Engineer: How does a nanobody grip a surface where positive and negative side chains lie among hydrophobic ones, and burying any charge means stripping away its water? That is the problem at this site on Fulvivirga tRNA (guanosine(18)-2'-O)-methyltransferase.

The target sequence is: MDRTSVRLLNFFAEYVTDHKKVLVEKVLSQRTRHLTLVLEDIYQPQNASAVVRTCEGFGLQDLHVIEGRHHYELNPRVVHGASKWIDIIKYSGRPNNTATCYNHLREKDYTILATSPESNGLSIYDVDVKDKIALVFGTEKYGITDYAKQHADGLVTIPMYGFTESYNISVSAAICTSILAQKLFTSDVKWELSNDEKLKLKLEWYRKVVHRSEILEKEFLKSLDED

The starting nanobody is: EVQLQESGGGLVQAGGSLRLSCAASGRTFSIKYMGWFRQAPGKEREFVAEILWSDGSTYYADSVKGRFTISRDNAKNTVYLQMNSLKPEDTAVYYCAAKSWERQPKRYWGQGTQVTVSS

The predicted pose of the binder on its target:
């Protein structure tokens, strides 16, 4: 993080209560990019909004959203402002948005695991969390695309013991996230954000909590240039 | 189970070219992807390129797109990295990697080959 950004962070800290600073530090210490979720062509805003809450609540900083037939939208009443605190990366406007997303994930060294109700997939309980993981979920009606299955590193499933053959997608995401997050947070894997990542997020979040931060930032930066 | 042997590294001037090779041996039928990562001194290992073994689909890091080309020779179980328009920033140890899938994803690494680009 550059020198100007550090000075700006220290400036904003003067406007943040000690209680809020403690809360921000606690949440930052519990954030990860080691595990991330990918939503392919999620159709219903309530499901998309529930997944955002799941990500934020489990400390997953990134959520990837691949647009296909449907425009991605959130329901504010379901999301309860959770989208404010996480990074939502949208993939749209390309001939194959799934391929664009997968290329981005490979560049970040993710193992891509596509969720599928197929009985021969790897159980979510057996997934190794040593490497970074991106979990891909599709629509309830159509599942994930053939491209998403073929180009994933593997398939995963939630074991089923009843007559039910699949869950609602937001439930599936919550189950899979809960299992892998628990494995990750109790492991010796370095899942935490780097110090530089934490500082960048802290500055970003302080901008969101400081009243009239946009005006204060302009005036602060102007004062640095005059000196 | 899978062994990887790199070759083709060396010293080259900026703007030059090099071709890396990586031969796989052992349980090669389980390989789904082969590719290249690199690690500069004091930095973390980073992705460079991968190729899907079944259909030849390729993936590249943004920093090397248009300059580097990954290809394969199925008969030799070998992947190649053609590196053109090399920059000093490309200086690193280049590692061959293979991703396999039977019951879990598993990654295998070569020993690495040094690429040095002088300005």
């Amino acid at each position: 993080m550059d020198r100007t950004s550090v000075r700006l962070l220290n400036f904003f800290a003067e406007y943040v209560t000690d209680h809020k600073k403690v809360l921000v530090e606690k949440v930052l210490s519990q954030r990860t990019r080691h595990l991330t979720l990918v939503l392919e062509d999620i159709y219903q805003p309530q499901n998309a909004s529930a997944v955002v809450r799941t990500c934020e609540g489990f400390g997953l900083q990134d959520l990837h959203v691949i647009e296909g037939r449907h425009h991605y939208e959130l329901n504010p009443r379901v999301v309860h402002g959770a989208s404010k605190w996480i990074d939502i990366i949208k993939y749209s406007g390309r001939p194959n948005n799934t391929a664009t997303c997968y290329n981005h994930l490979r560049e970040k060294d993710y193992t891509i695991l596509a969720t599928s109700p197929e009985s021969n997939g790897l159980s979510i309980y057996d997934v190794d969390v040593k490497d970074k993981i991106a979990l891909v979920f599709g629509t309830e009606k159509y599942g994930i695309t053939d491209y998403a299955k073929q180009h994933a590193d593997g398939l995963v499933t939630i074991p089923m013991y009843g007559f039910t053959e699949s869950y609602n997608i937001s439930v599936s995401a919550a189950i899979c996230t809960s299992i892998l997050a628990q494995k990750l947070f109790t492991s010796d894997v370095k899942w935490e954000l780097s110090n530089d990542e934490k500082l960048k997020l802290k500055l970003e979040w302080y901008r969101k909590v400081v009243h009239r931060s946009e005006i204060l930032e302009k005036e602060f930066l102007k004062s640095l240039d005059e000196d | 189970e899978v062994q990887l042997q790199e070759s083709g590294g060396g010293l080259v001037q900026a703007g030059g070219s090099l071709r890396l090779s990586c031969a796989a041996s052992g349980r090669t039928f389980s390989i789904k992807y082969m590719g290249w990562f690199r690690q500069a001194p004091g930095k973390e290992r980073e992705f460079v390129a991968e190729i899907l073994w079944s259909d030849g689909s390729t993936y590249y890091a943004d920093s090397v797109k248009g300059r580097f080309t990954i290809s394969r020779d199925n008969a030799k179980n070998t992947v190649y990295l053609q590196m053109n328009s090399l920059k000093p920033e490309d200086t690193a140890v280049y590692y061959c990697a293979a991703k396999s899938w039977e019951r879990q994803p598993k990654r295998y690494w070569g020993q690495g080959t040094q690429v040095t680009v002088s300005s």

Analyst: All structures here are models, and every binding effect is computed from them rather than measured. Numbering runs sequentially along each chain, without an antibody scheme. Mutations are always in the binder.

Engineer: The first mutant combines Y33H and S57P. Y33 hydrogen-bonds to target R106 and the H151 backbone, while S57 grazes H151. What is the expected effect on binding?

Analyst: It is expected to diminish, so the starting design stays. The mutant cannot be placed reliably, leaving no contacts to explain the loss.

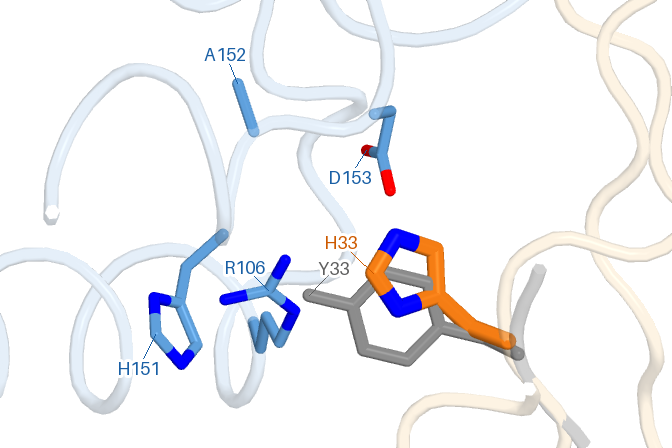
Y33H beside target R106, H151, A152 and D153, with the old side chain gray, the new one orange and target residues blue. Throughout, dashed lines are the polar contacts of just the one model drawn; the text counts only contacts that most of the models share.

Engineer: If Y33F, at that same tyrosine, were the only difference, would binding remain the same?

Analyst: No, it is predicted to increase, and this becomes the current lead. F33 rests against target R106, H151, A152 and D153. The ring's packing apparently matters more here than the hydroxyl's hydrogen bonds.

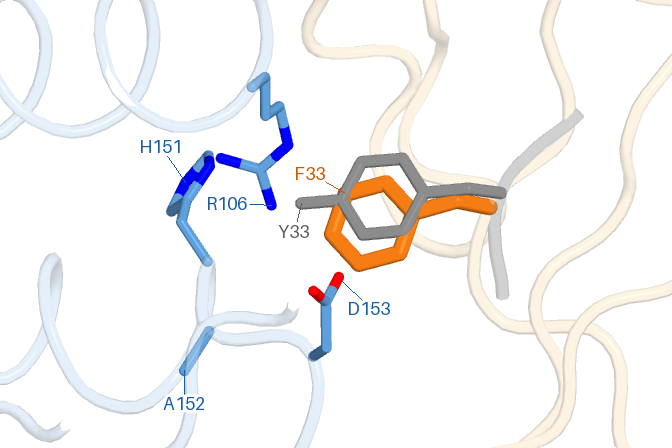
Y33F with target R106, H151, A152 and D153.

Engineer: Next come K32R, L52G and S54K. K32 bonds to the backbone of target A152, L52 lies against target H151, and S54 brushes target Q150. Does this bind better or worse than the current lead?

Analyst: Much worse; predicted binding drops sharply, and no dependable arrangement emerges. Losing the leucine side chain may contribute, but the three effects cannot be separated.

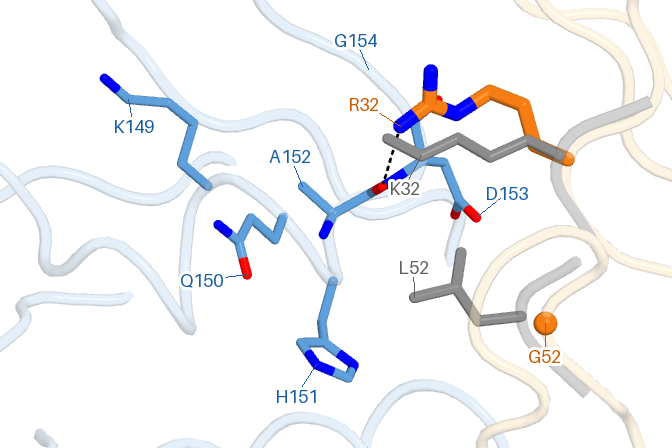
K32R and L52G beside target residues K149 through G154.

Engineer: Take L52V with Y59Q. L52 touches target H151; Y59 leans on target N103 and R106 and hydrogen-bonds to Y147 and H151. Is the pair beneficial, detrimental or neutral?

Analyst: Strongly detrimental in the prediction, with the binder's placement uncertain. Both replacements are smaller and might leave gaps against the target helices.

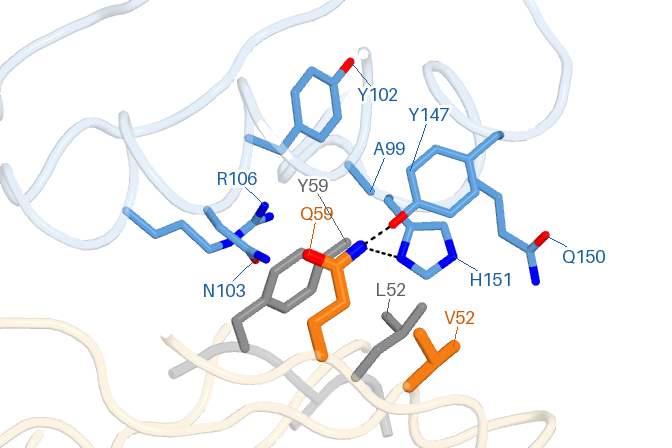
L52V and Y59Q near target N103, R106, Y147 and H151.

Engineer: Does Y59H alone, replacing the tyrosine that spans those helices, leave binding unchanged?

Analyst: No, modelled binding goes down. H59 keeps the bonds to target Y147 and H151 but loses the packing against N103 and R106, and binder A61 and D62 lose contacts with target E107. In this arrangement, the smaller ring seems unable to serve both helices.

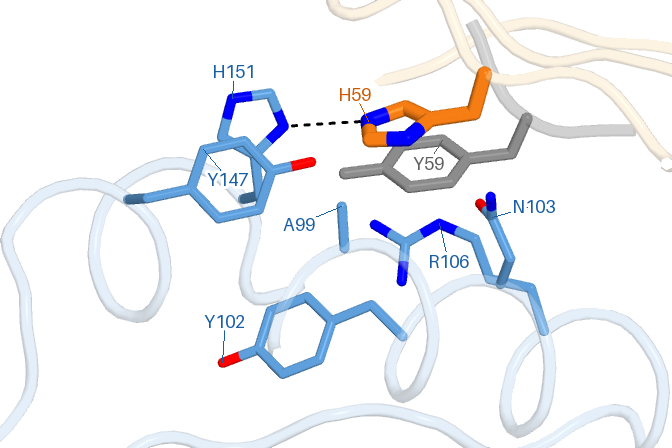
Y59H among target N103, R106, Y147 and H151.

Engineer: Suppose I claim that L52S, replacing the leucine against target H151, improves on the current lead. Agree or disagree?

Analyst: Disagree; it is predicted to bind far worse. S52 makes no lasting target contact, suggesting that a short polar group cannot replace leucine's nonpolar bulk. The current lead still carries only Y33F.

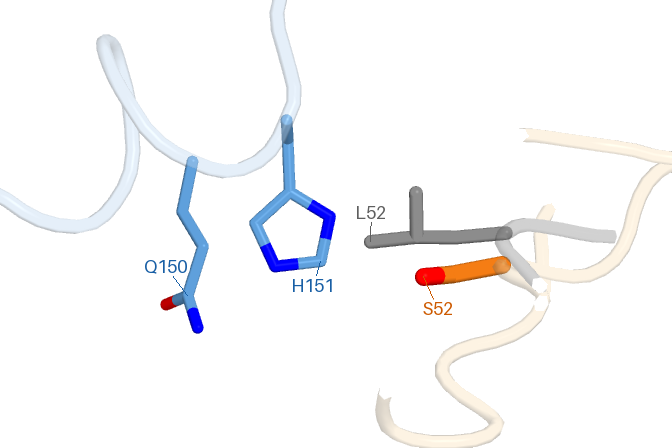
L52S beside target Q150 and H151.

Engineer: Now consider F29S, F33R and D55N. F29 has no persistent contact, F33 sits against target R106 and H151 through D153, and D55 hydrogen-bonds to target Q150. What effect should I expect?

Analyst: Binding is expected to improve, and all three mutations carry forward. R33 forms a salt bridge with target D153 and bonds to the Y110 backbone, while lying against the similarly charged R106. S29 still has no steady partner, and N55 only skims target H151.

The binder also shifts: its E50 and L52 now press against target R106, and its K32 trades the A152 backbone bond for packing against target D153. The arginine's new bonds plausibly outweigh the repulsion, though this mutant does not isolate it.

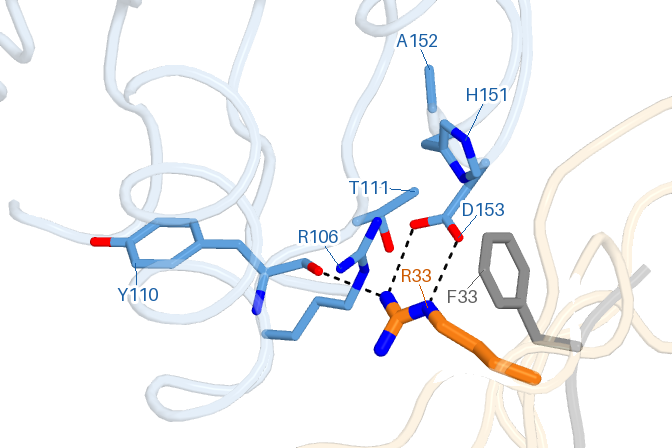
F33R with target R106, Y110, H151 and D153.

Engineer: In that arrangement, Y59 touches target N103 and E107, hydrogen-bonding to the latter, and W101 covers target L113, L122, D153 and G154. With Y59H and W101Y as the only differences, would binding stay the same?

Analyst: No, computed binding increases, and both join the current lead. H59 preserves the tyrosine's contacts. Y101 touches only target G154, but binder Q104 gains packing with target L122, and binder P105 with target L113. Neither mutation can take sole credit. Histidine may be acceptable now because the shift gives position 59 different partners.

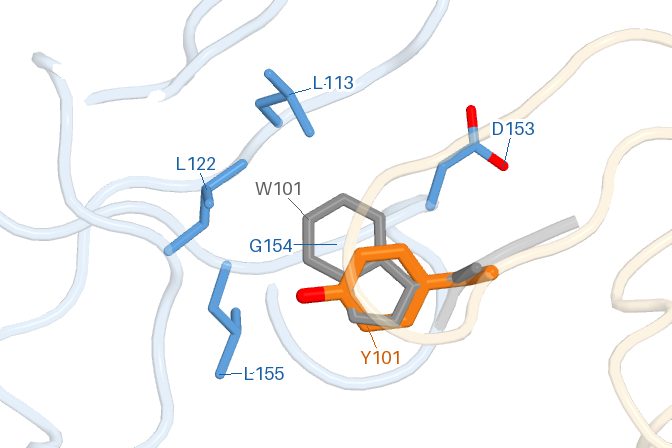
W101Y near target L113, L122, D153 and G154.

Engineer: L52 now rests on target R106, and N55 hydrogen-bonds to target H151. Would a mutant with L52Y and N55S bind better or worse?

Analyst: Worse; predicted binding drops. Y52 adds a hydrogen bond to target R106, but S55 loses touch with the target, and binder R33 loses its bond to target Y110. The added bond may not repay those disturbances.

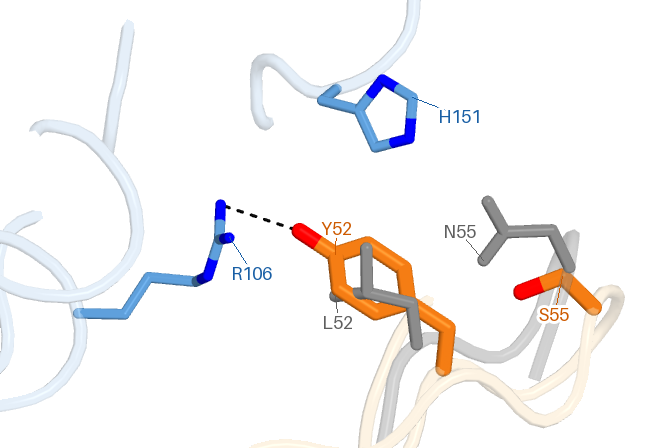
L52Y and N55S beside target R106 and H151.

Engineer: How would you label E50Y, N55S and P105V together: beneficial, detrimental or neutral? E50 contacts target R106, N55 bonds to target H151, and P105 sits on target T111 and L113.

Analyst: Highly detrimental, by prediction. Y50 hydrogen-bonds to target N103 and R106, S55 is disengaged, and V105 touches target T111 and D153. Binder K99 loses its packing against those last two residues, so valine may be intruding on it, although any of the mutations could contribute.

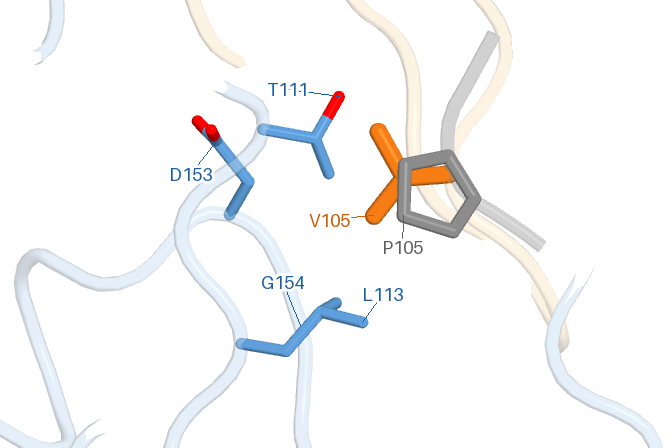
P105V with target T111, L113, D153 and G154.

Engineer: Do H59Y, K99F and Q104N leave binding unchanged? H59 meets target N103 and E107. K99 bonds to target T111 and lies against it and D153. Q104 touches target L122 and bonds to the D126 and D128 backbones.

Analyst: No, predicted binding falls steeply, without a trustworthy model of the complex. Phenylalanine lacks lysine's charged tip, and asparagine may be too short for glutamine's backbone bonds, but both explanations are conjecture.

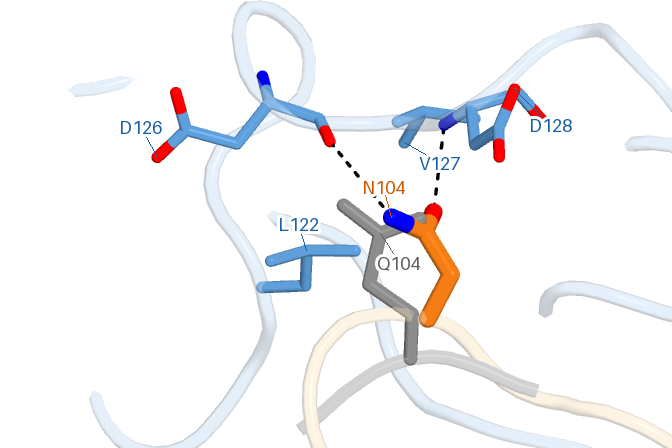
Q104N near target L122, D126, V127 and D128.

Engineer: K99F with P105Y replaces two residues that both touch target T111. The claim is that this beats the current lead. Do you agree?

Analyst: I disagree; it is modelled to bind far worse. Y105 reaches target T111, L113, L122 and V127 and bonds to the D128 backbone, yet F99 hardly meets target D153. Binder R33, N55 and Q104 each lose a hydrogen bond. Extra hydrophobic contact apparently cannot compensate for the disrupted polar network.

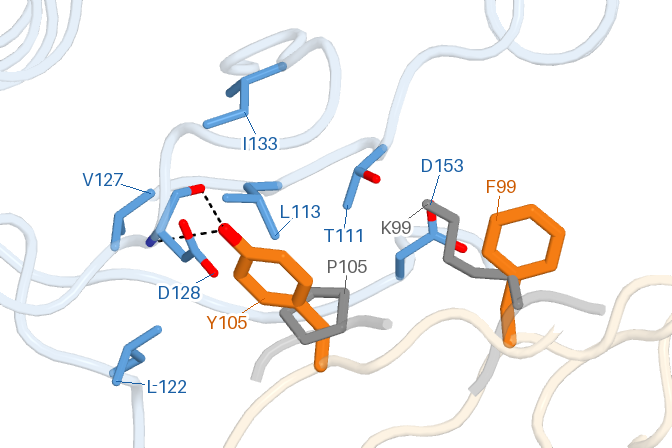
K99F and P105Y among target T111, L113, L122, V127, D128 and D153.

Engineer: What is expected from K99F with Q104Y, replacing the lysine at target T111 and the glutamine at the target's D126 and D128 backbones?

Analyst: Binding is expected to weaken greatly, and the mutant's position is unresolved. Every mutant containing K99F fares badly, which casts suspicion on it without isolating it.

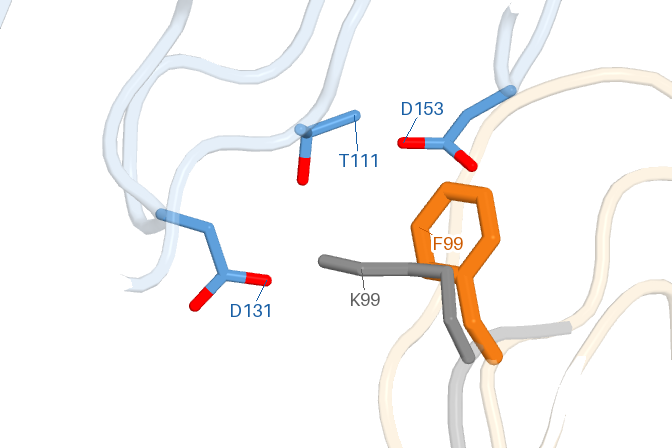
K99F beside target T111, D131 and D153.

Engineer: E50 lies against target R106, and Y101 against target G154. If only E50Q and Y101F were introduced, would binding remain the same?

Analyst: Yes, about the same in the prediction, so neither is kept. Q50 retains target R106 and adds a bond to N103. F101 spreads over target L113, L122, D153 and G154, while binder P105 loses L113. Unless the effects cancel, neither the charge at 50 nor the hydroxyl at 101 seems essential.

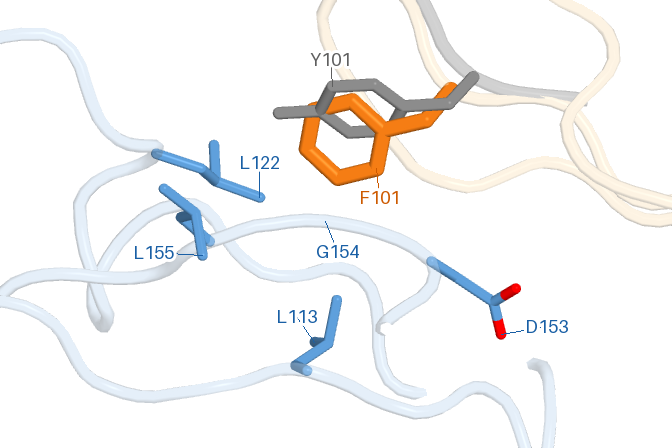
Y101F with target L113, L122, D153 and G154.

Engineer: Is a mutant with K99E, Y101I and R103I better or worse? K99 contacts target T111 and D153, Y101 meets target G154, and binder R103 just grazes target L122.

Analyst: Far worse; computed binding drops, and no credible placement results. Glutamate could repel target D153, and losing the aromatic ring at 101 could add to the cost.

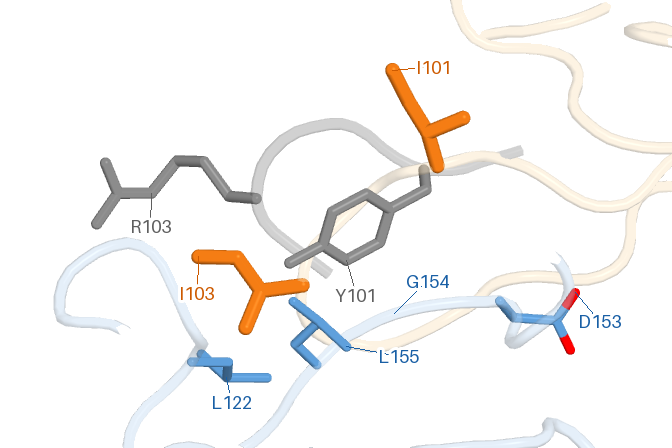
Y101I and R103I, overlaid on the current lead's pose, near target L122, D153, G154 and L155.

Engineer: Choose a label for P105R alone, replacing the proline against target T111 and L113: beneficial, detrimental or neutral.

Analyst: Severely detrimental, as predicted, with no reliable contacts to inspect. A long, charged side chain probably suits this largely nonpolar patch poorly, and proline's rigidity may help shape the binder's CDR3 loop.

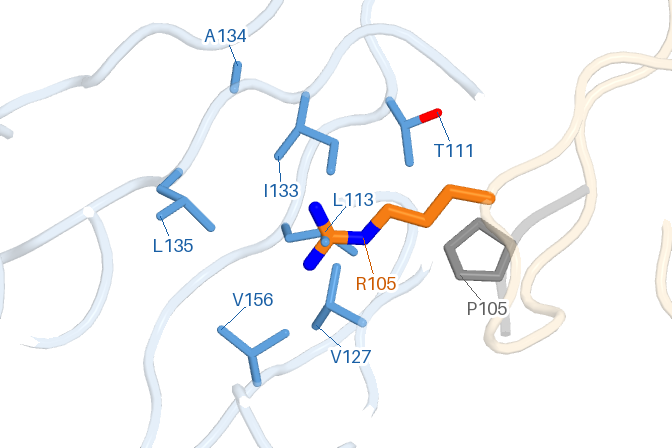
P105R, overlaid on the current lead's pose, near target T111, L113, V127 and I133.

Engineer: R33 lies against target R106, bonds to the Y110 backbone and pairs with D153. Does R33Y, restoring the original residue, leave binding unchanged?

Analyst: No, predicted binding goes down a long way. Y33 touches and hydrogen-bonds to target R106 but loses Y110 and D153, and binder L52, N55 and K99 each lose a contact. This single mutation shows that arginine matters in the current lead, probably by holding its neighbors in position as well as through its own bonds.

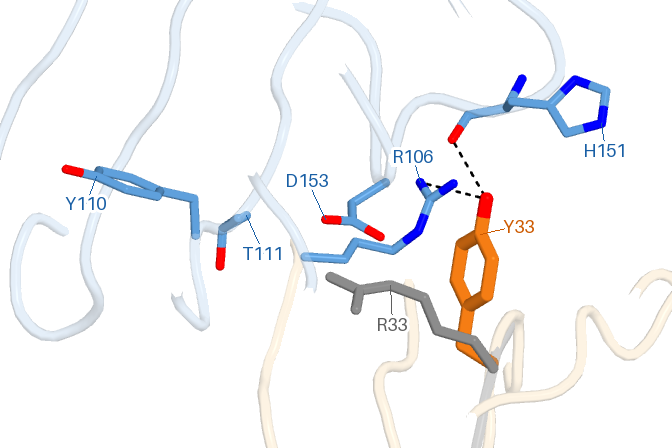
R33Y with target R106, Y110, T111, H151 and D153.

Engineer: Which design comes out best overall?

Analyst: The one carrying F29S, Y33R, D55N, Y59H and W101Y relative to the start. Its interface is modelled with confidence, and it is predicted to bind far better than the starting nanobody.

Its sequence is: EVQLQESGGGLVQAGGSLRLSCAASGRTSSIKRMGWFRQAPGKEREFVAEILWSNGSTHYADSVKGRFTISRDNAKNTVYLQMNSLKPEDTAVYYCAAKSYERQPKRYWGQGTQVTVSS

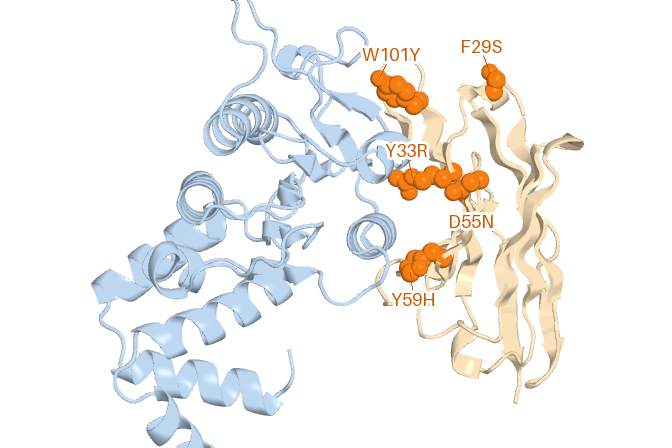
The final complex, with the target pale blue, the binder pale orange and side chains that differ from the start as orange spheres.

Engineer: So what does this target want from a binder?

Analyst: The predictions favor arginine at binder position 33, linking target D153 and the Y110 backbone despite the nearby R106. In CDR2, they favor leucine at 52 against target R106, with asparagine at 55 bonding to target H151 and histidine at 59 bonding to target E107. Support for those last two comes from combined mutations, and histidine is unfavorable in the earlier arrangement.

In CDR3, they favor lysine at 99 against target T111 and D153, an aromatic ring at 101, glutamine at 104 reaching the target's D126 and D128 backbones, and proline at 105 over target T111 and L113. Only the proline is tested alone. Binder R107 also forms a salt bridge with target D109, though no mutation probes it.

The predictions argue against small residues at 52, tyrosine at 33, arginine at 105 and combinations that remove the lysine at 99. They also discourage adding contacts at the expense of the existing polar network.